A β-sheet face is an awkward thing to grip. It tends to offer little depth, and when aromatic, aliphatic and charged side chains lie side by side, a binder must cover the greasy ones without stranding the polar ones. That is the problem posed by this adhesin domain-containing protein from Flavobacteriaceae, and the binder is a nanobody.

Target sequence: MARNAIFYFFLLVSTCCFAQKAVEKSVYAKGVTLIDIDAQNVYKVSIKTHASNNVLITTVMDGEYQNEFINTIKEDGTTLYIGVENRPLFDKPNDKLSAHKVVAVALEVLVPAYKQVRIVGDYTQVYVEGKYDNLQISTGNEMVYMKNTFGNLIQARTRNGNIVVENSKGSFEAISKYGKVYKEKFKKGNTKFELNSLNGNIYIN

Starting nanobody: QVQLQESGGGLVQAGGSLRLSCAASGSSSSPDFMGWYRQAPGKQREFVAISLSRSTVYAGSVKGRFTISRDNAKNTVYLQMNSLEPEDTAVYYCNVGPGLSSYWGQGTQVTVSA

Here is the predicted structure of the unmutated complex.
């Protein structure tokens, strides 16, 4: 008689709290001149300078596959290489269901002041504070945010991500091919900023 | 440990409005930034808006329609979304930082019907 579908699915909205895992490492870096960060596998890098000869590396991992990533830290000559790589078993995602799972890895790095630093990513937000010799940042789709950042030469390049500089002093060469450049207020200083984007906006506050 | 609680999503017709909220708890200091990202099915996560220490920044696709604001006493960021379009349909994620404890929450679904 009544074949009217009970098609009411009771949608239980469940809030999922993910536990974070943090791994800390310290590397003595007095003889290091370049710190090279491969940020391809992280969503965020936060880098700051401090008054120590050590590089402090904190890796924060969120999500269901936290144990599928490992730090890579290698010193070669005067260069310290820092990165995050998938474990080999994690590289086998032919399952459509696993393609929908979220894994988020962030790096927080404290470096000695006045070093050369290079950061390369694509889907990586980059946050910077402190005093450097030279700083090179390349990311594709996410923002580069520099606050209280000084040095000799600071270079930032994005494809689609915005570049934001706040509360810094220096000269600014800023070019966005298809985006806009906004210069509101800045103070002169000895730092040279070279800021380039293809599609992102550049904000100098 | 910082926890993010996003709310305010829902279903709305084109031209309508929604207000998203994200409260950050579990830290003794206010974050330097609070912001919003979104991810539509089959697309990459994209920037929407961010409240920095002294400025706000919007994605071009939402400038003029969306307004970010924050209440530092509550460690809460808001996104007022006006003139919604079907292309705004996505899961909206809060992000705060900097710090070791910043992360993405589960997000809140926004669906805009034609």

All structures and binding outcomes here are predicted by computation, and none has been measured. Residues are numbered sequentially along each chain, without an antibody numbering scheme. Each candidate carries substitutions in the nanobody and is compared with the baseline, the best design so far.

## Candidate 1: position 102

The substitution is Ser102 to Glu, in CDR3. The starting design has no reliable pose, so the serine has no known partners. The change is expected to hurt and is dropped. The candidate cannot be placed reliably either, which leaves the reason open.

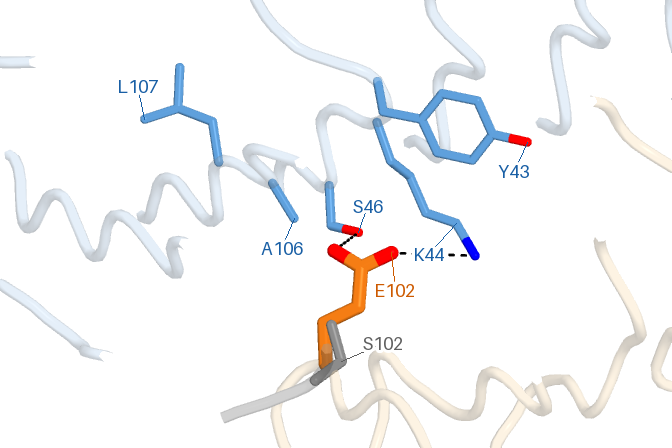
Ser102 to Glu, with the old side chain in gray, the new one in orange and target residues, including Tyr43, Lys44 and Ser46, in blue. These views use one predicted model apiece and draw its polar contacts as dashes; the discussion ignores those that don't recur across predictions.

## Candidate 2: positions 101 and 102

Ser101 to Glu and Ser102 to Arg put opposite charges on neighboring CDR3 positions, neither with assignable contacts. Weaker binding is predicted, and the pose remains uncertain. Both serines stay.

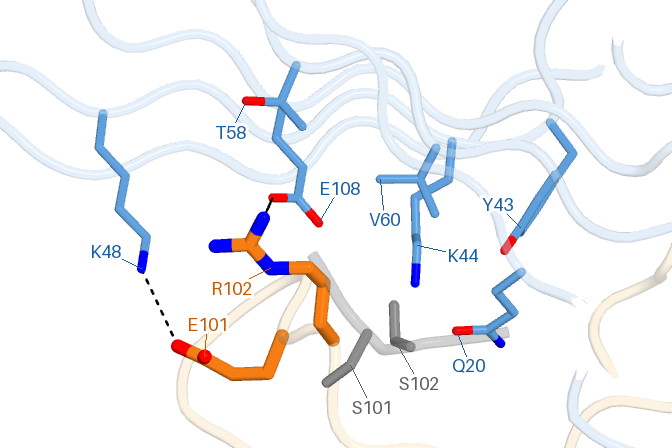
Ser101 to Glu and Ser102 to Arg, with target Tyr43, Lys44, Lys48 and Glu108.

## Candidate 3: position 52

In CDR2, Leu52 to Ile moves the branch point closer to the backbone, at a residue whose partners are unknown. This is predicted to destabilize the complex, with no dependable pose to explain why.

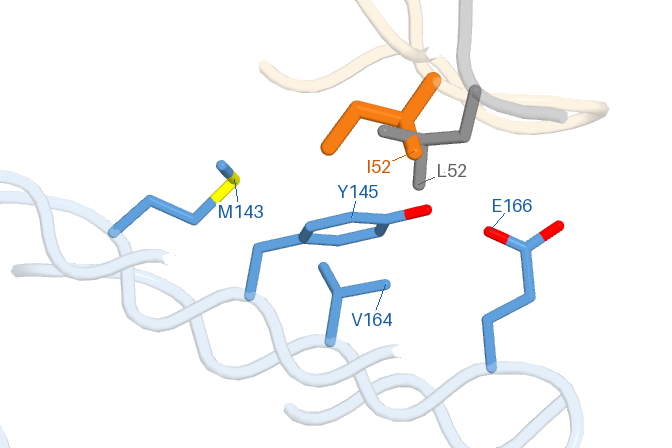
Leu52 to Ile, with target Met143, Tyr145, Val164 and Glu166.

## Candidate 4: position 52

Leu52 to Met replaces the same leucine with a flexible, unbranched chain. The candidate is predicted to bind more weakly and stays unplaced. Hydrophobicity alone may not suffice here, and leucine is kept.

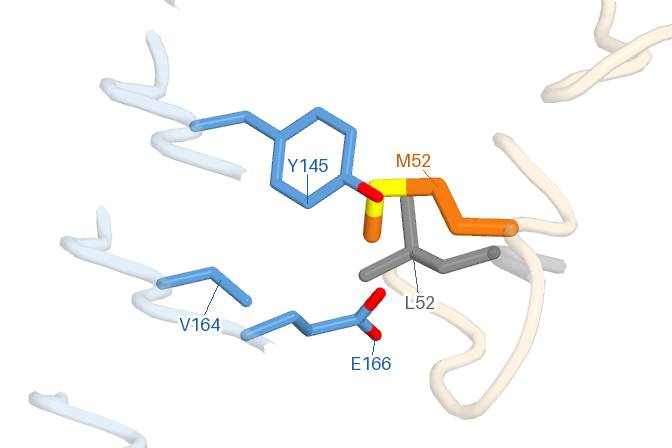
Leu52 to Met, with target Tyr145, Val164 and Glu166.

## Candidate 5: positions 53 and 96

Ser53 to Asn in CDR2 accompanies Val96 to Trp in CDR3, enlarging two residues without established contacts. The pair is expected to hurt and is discarded. No trustworthy pose emerges, and the effects cannot be separated.

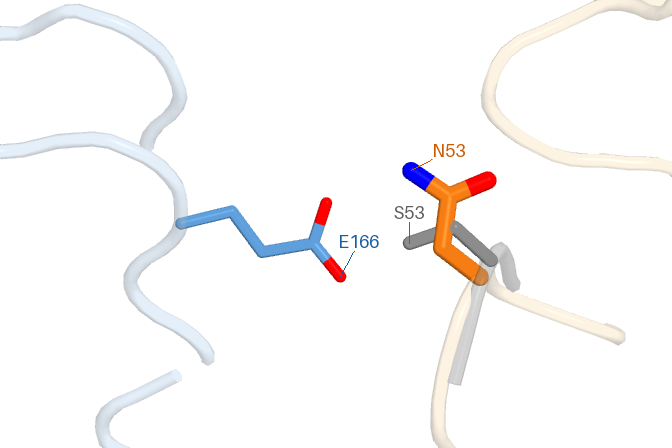
Ser53 to Asn, with target Glu166 and the old binder laid onto the new pose.

## Candidate 6: positions 52 and 53

Leu52 to Glu and Ser53 to Met reverse the order of greasy and polar side chains in a still unplaced CDR2. The prediction is a less stable complex, again without interpretable contacts. The baseline stands.

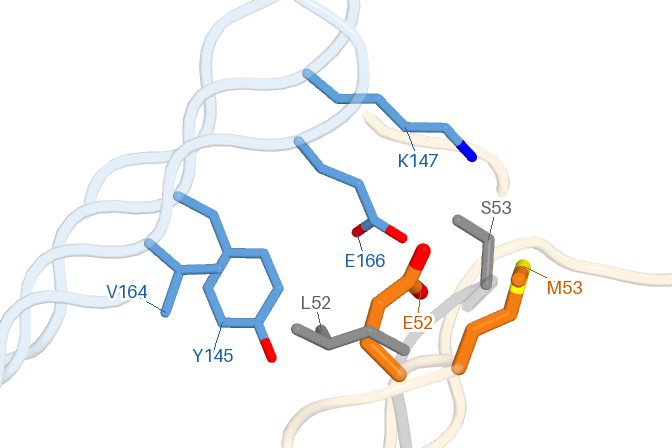
Leu52 to Glu and Ser53 to Met, with target Tyr145, Lys147, Val164 and Glu166.

## Candidate 7: positions 32 and 54

Asp32 to Asn in CDR1 and Arg54 to Ser in CDR2 remove two charges whose partners are unknown. The candidate is predicted to bind more weakly and is set aside. Its uncertain pose cannot show which loss matters.

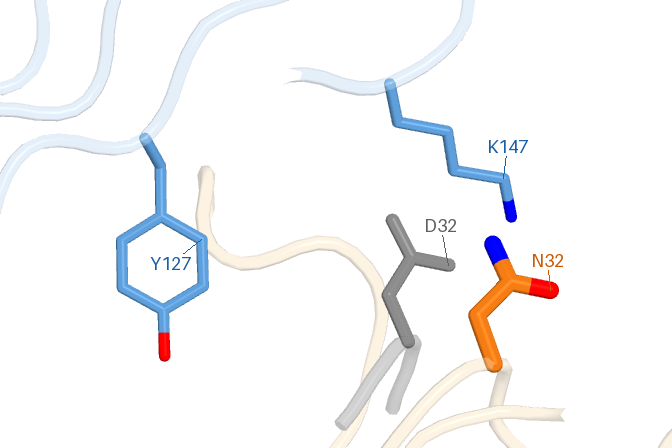
Asp32 to Asn, with target Tyr127 and Lys147.

## Candidate 8: position 57

Val57 to Ile adds one carbon to a CDR2 residue with no assignable contacts. The substitution is predicted to stabilize the complex, and this candidate becomes the baseline. A credible pose now appears, with Ile57 resting against target Tyr203. The longer side chain probably reaches the aromatic ring better, burying more nonpolar surface.

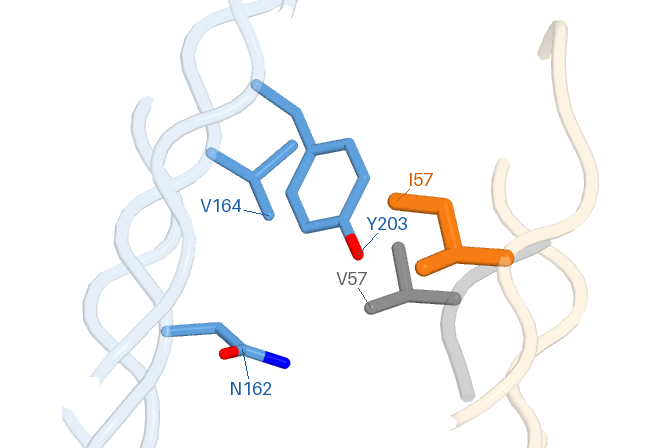
Val57 to Ile, with target Asn162, Val164 and Tyr203.

## Candidate 9: positions 52 and 103

Leu52 to Trp is paired with Tyr103 to Trp in CDR3. The leucine lies against target Tyr145 and Glu166, while the tyrosine touches target Ala104 and hydrogen-bonds through its backbone to target Tyr43.

Much weaker binding is predicted, so neither substitution is kept. The pose is no longer reliable. An indole may be too bulky for the leucine's space, though either tryptophan could be responsible.

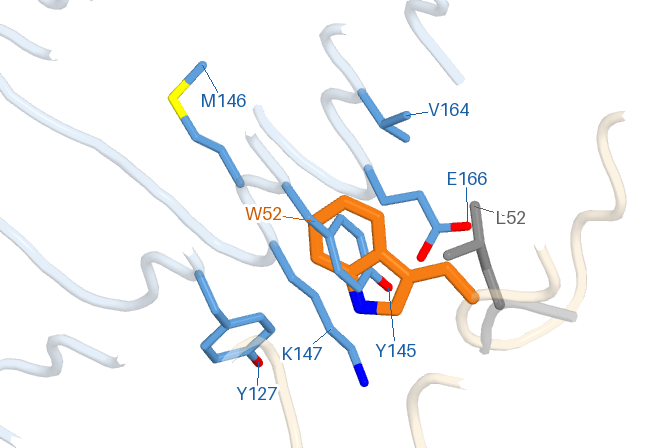
Leu52 to Trp, with target Tyr145, Val164 and Glu166, the variant laid onto the earlier design's pose.

## Candidate 10: positions 33 and 53

Phe33 to Arg in CDR1 comes with Ser53 to Glu. The phenylalanine covers target Gln125, Met143 and Tyr145, and the serine hydrogen-bonds to target Glu166.

This candidate is predicted to bind far more tightly and becomes the baseline. The pose shifts, laying Arg33 against target Tyr127 and Tyr145 and giving Glu53 a salt bridge to target Lys147. Binder Tyr37 gains a hydrogen bond to target Gln125, as does the binder's Ser55 backbone to Glu166. Three links are lost, from binder Asp32, Arg45 and Val96 to target Tyr127, Glu142 and Lys44, respectively.

Arginine's flat, cationic end suits aromatic rings, and this, with the salt bridge, may outweigh the like charges that Arg33 meets in target Lys44 and Glu53 in target Glu166. Neither substitution can be credited alone.

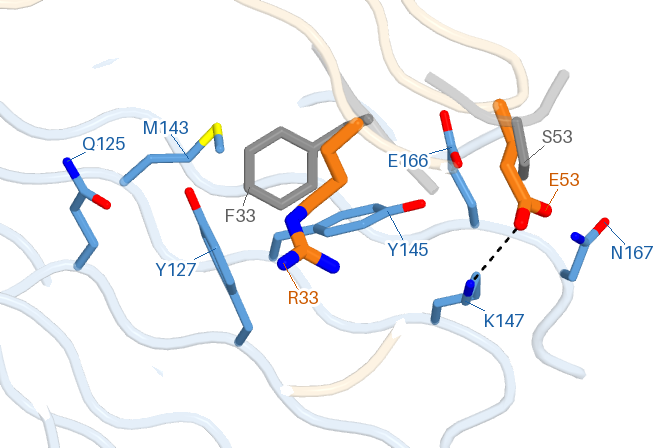
Phe33 to Arg and Ser53 to Glu, with target Tyr127, Tyr145, Lys147 and Glu166.

## Candidate 11: positions 55 and 102

Ser55 to Gly is combined with Ser102 to Asp. Ser55, in CDR2, hydrogen-bonds to target Glu166 and Asn205, whereas Ser102 only grazes target Gln20, Tyr43, Lys44 and Glu108.

The pair is expected to hurt badly and is rejected. No dependable pose remains. Glycine removes a bonding hydroxyl and loosens the backbone, a plausible cause, although the aspartate may contribute.

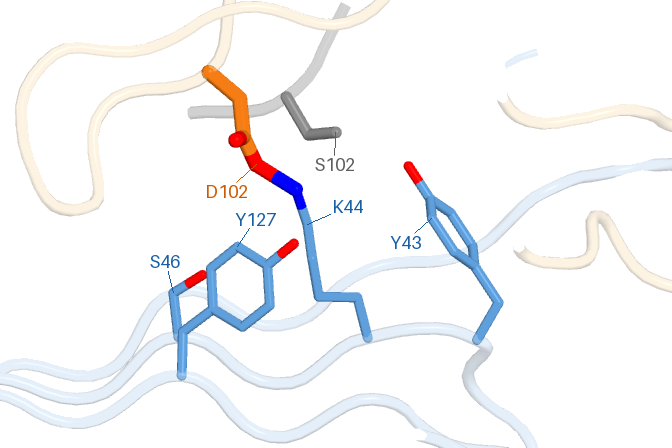
Ser102 to Asp, with target Tyr43, Lys44, Ser46 and Tyr127.

## Candidate 12: positions 100 and 102

Here Ser102 to Asp, at that lightly engaged serine, accompanies Leu100 to Phe in CDR3. The leucine nestles among target Ser46, Ile47, Lys48, Glu108 and Leu110, its backbone hydrogen-bonded to Ser46.

The combination is predicted to destabilize the complex, and the baseline holds. Asp102 gains a salt bridge to target Lys44 and a hydrogen bond to target Tyr43, but Phe100 loses the backbone bond and the Leu110 contact. A rigid ring may fit this patch poorly enough to outweigh the new charge pair.

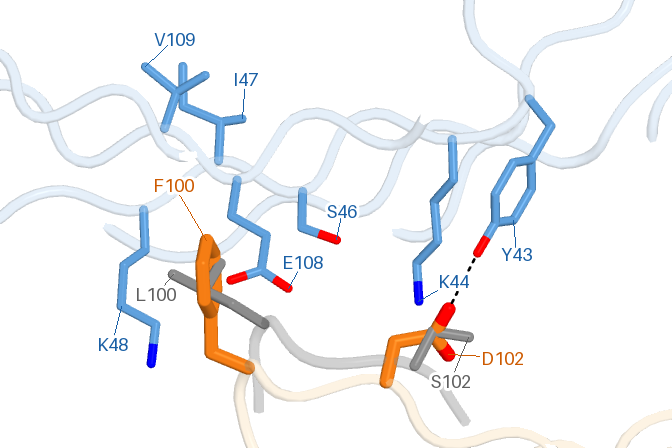
Leu100 to Phe and Ser102 to Asp, with target Tyr43, Lys44, Ser46, Lys48 and Glu108.

## Candidate 13: positions 50 and 52

Ile50 to Val and Leu52 to Ser shrink two CDR2 residues. Both touch target Met143, and the leucine also meets target Tyr145 and Val164.

A far less stable complex is predicted, so both originals stay. The pose becomes uncertain, probably because the smaller side chains together leave this hydrophobic patch poorly covered.

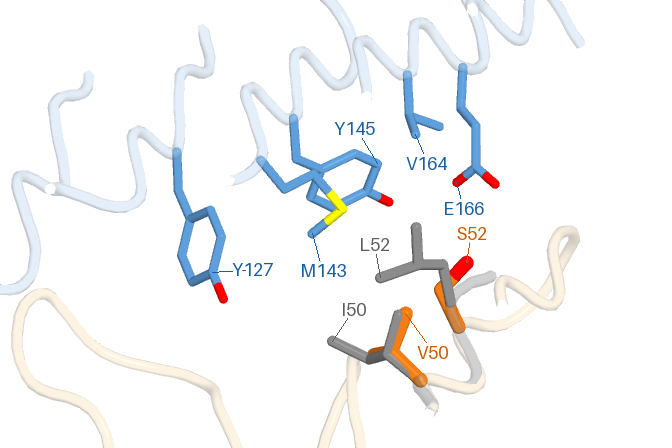
Ile50 to Val and Leu52 to Ser, with target Met143, Tyr145 and Val164, the variant laid onto the earlier design's pose.

## Candidate 14: positions 98 and 102

Pro98 to Val joins Ser102 to Glu in CDR3. The proline has no persistent target contact, and the serine only brushes the area around target Lys44.

Together they are expected to help, and both enter the baseline. Glu102 lies against Lys44 and forms a salt bridge with it, while Val98 still has no steady partner. The charge pair is a plausible reason, but replacing proline may also relax the loop. Glu102 alone was expected to hurt the starting design, so any benefit appears to depend on the other substitutions.

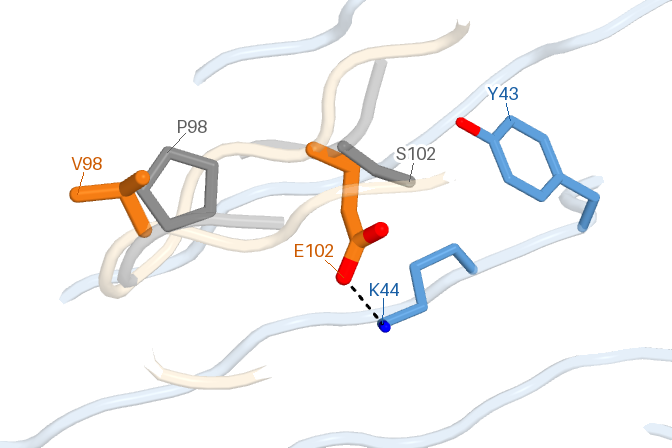
Pro98 to Val and Ser102 to Glu, with target Tyr43 and Lys44.

## Candidate 15: positions 52 and 53

Leu52 to Val is paired with Glu53 to Ser. The leucine contacts target Tyr145 and Val164. The glutamate forms a salt bridge with target Lys147 and hydrogen-bonds to target Asn167 and, through its backbone, Glu166.

The candidate is predicted to bind much more weakly and is dropped. It has no reliable pose. Shortening the hydrophobic contact while removing the charge pair probably costs more than is saved by easing repulsion from Glu166.

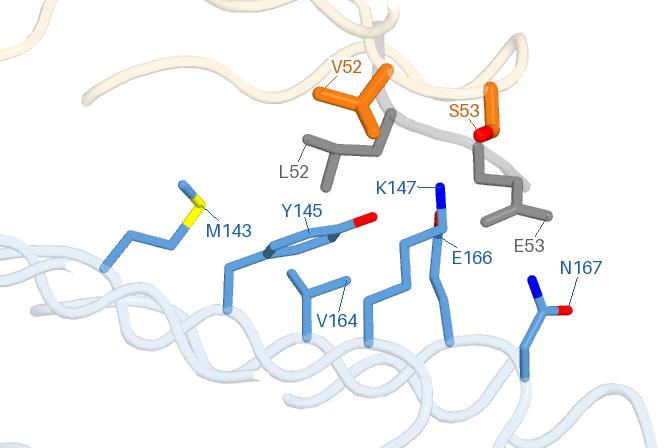
Leu52 to Val and Glu53 to Ser, with target Tyr145, Lys147, Val164 and Asn167.

## Candidate 16: position 50

Ile50 to Tyr puts an aromatic ring where isoleucine touches target Met143. This is expected to hurt, and isoleucine stays. Tyr50 keeps the contact, but the pose shifts and binder Asp32 comes near the like charge of target Glu129. The larger side chain may push the nanobody into a less favorable position.

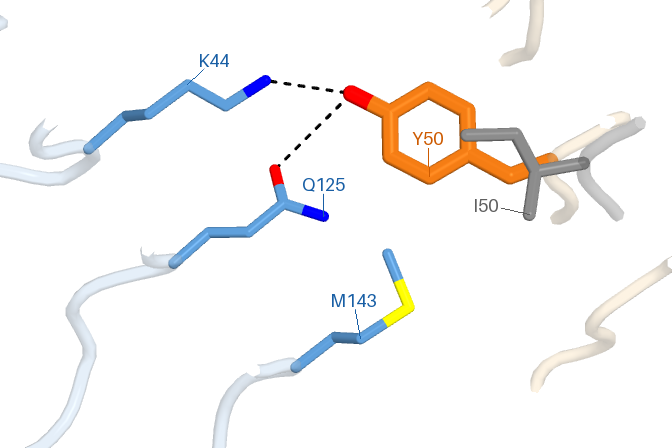
Ile50 to Tyr, with target Lys44, Gln125 and Met143.

## What the predictions favor

The best design is candidate 14, which carries Phe33 to Arg, Ser53 to Glu, Val57 to Ile, Pro98 to Val and Ser102 to Glu. It has a confidently modelled interface and is predicted to bind far more tightly than the start.

Final nanobody: QVQLQESGGGLVQAGGSLRLSCAASGSSSSPDRMGWYRQAPGKQREFVAISLERSTIYAGSVKGRFTISRDNAKNTVYLQMNSLEPEDTAVYYCNVGVGLSEYWGQGTQVTVSA

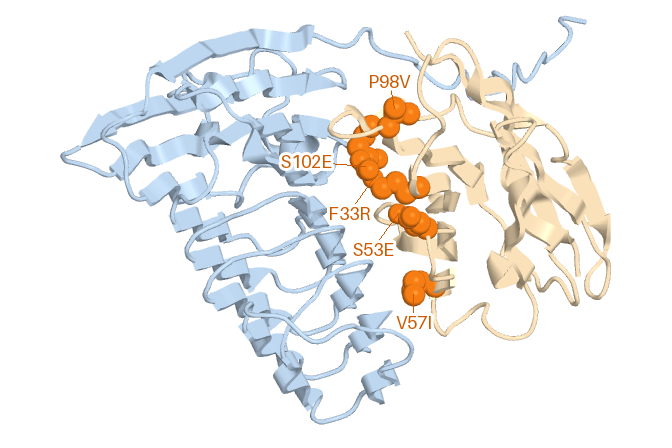
The whole final complex, with the target in pale blue, the binder in pale orange and side chains that differ from the start as orange spheres.

The predictions favor medium-sized aliphatic side chains on the target's nonpolar patches: binder Ile50 on Met143, Leu52 on Tyr145 and Val164, Ile57 on Val164 and Tyr203, and Leu100 beside Ile47 and Leu110. Of the retained substitutions, only Ile57 is tested alone with a predicted gain.

Around these contacts, the models favor matched polar groups. Binder Arg33 lies on target Tyr127 and Tyr145, Asp32 and Glu53 pair with target Lys147, and Glu102 pairs with target Lys44. Binder residues 53 to 55 hydrogen-bond to target Glu166, Asn167 and Asn205, while framework Tyr37 and Trp104 bond to target Gln125 and Tyr43.

The predictions argue against replacing binder Leu52, placing aromatic rings at 50 or 100, or stripping the polar side chains from 53 to 55, though much of that evidence comes from paired substitutions. An added salt bridge is not expected to be enough when nearby packing and backbone bonding are lost.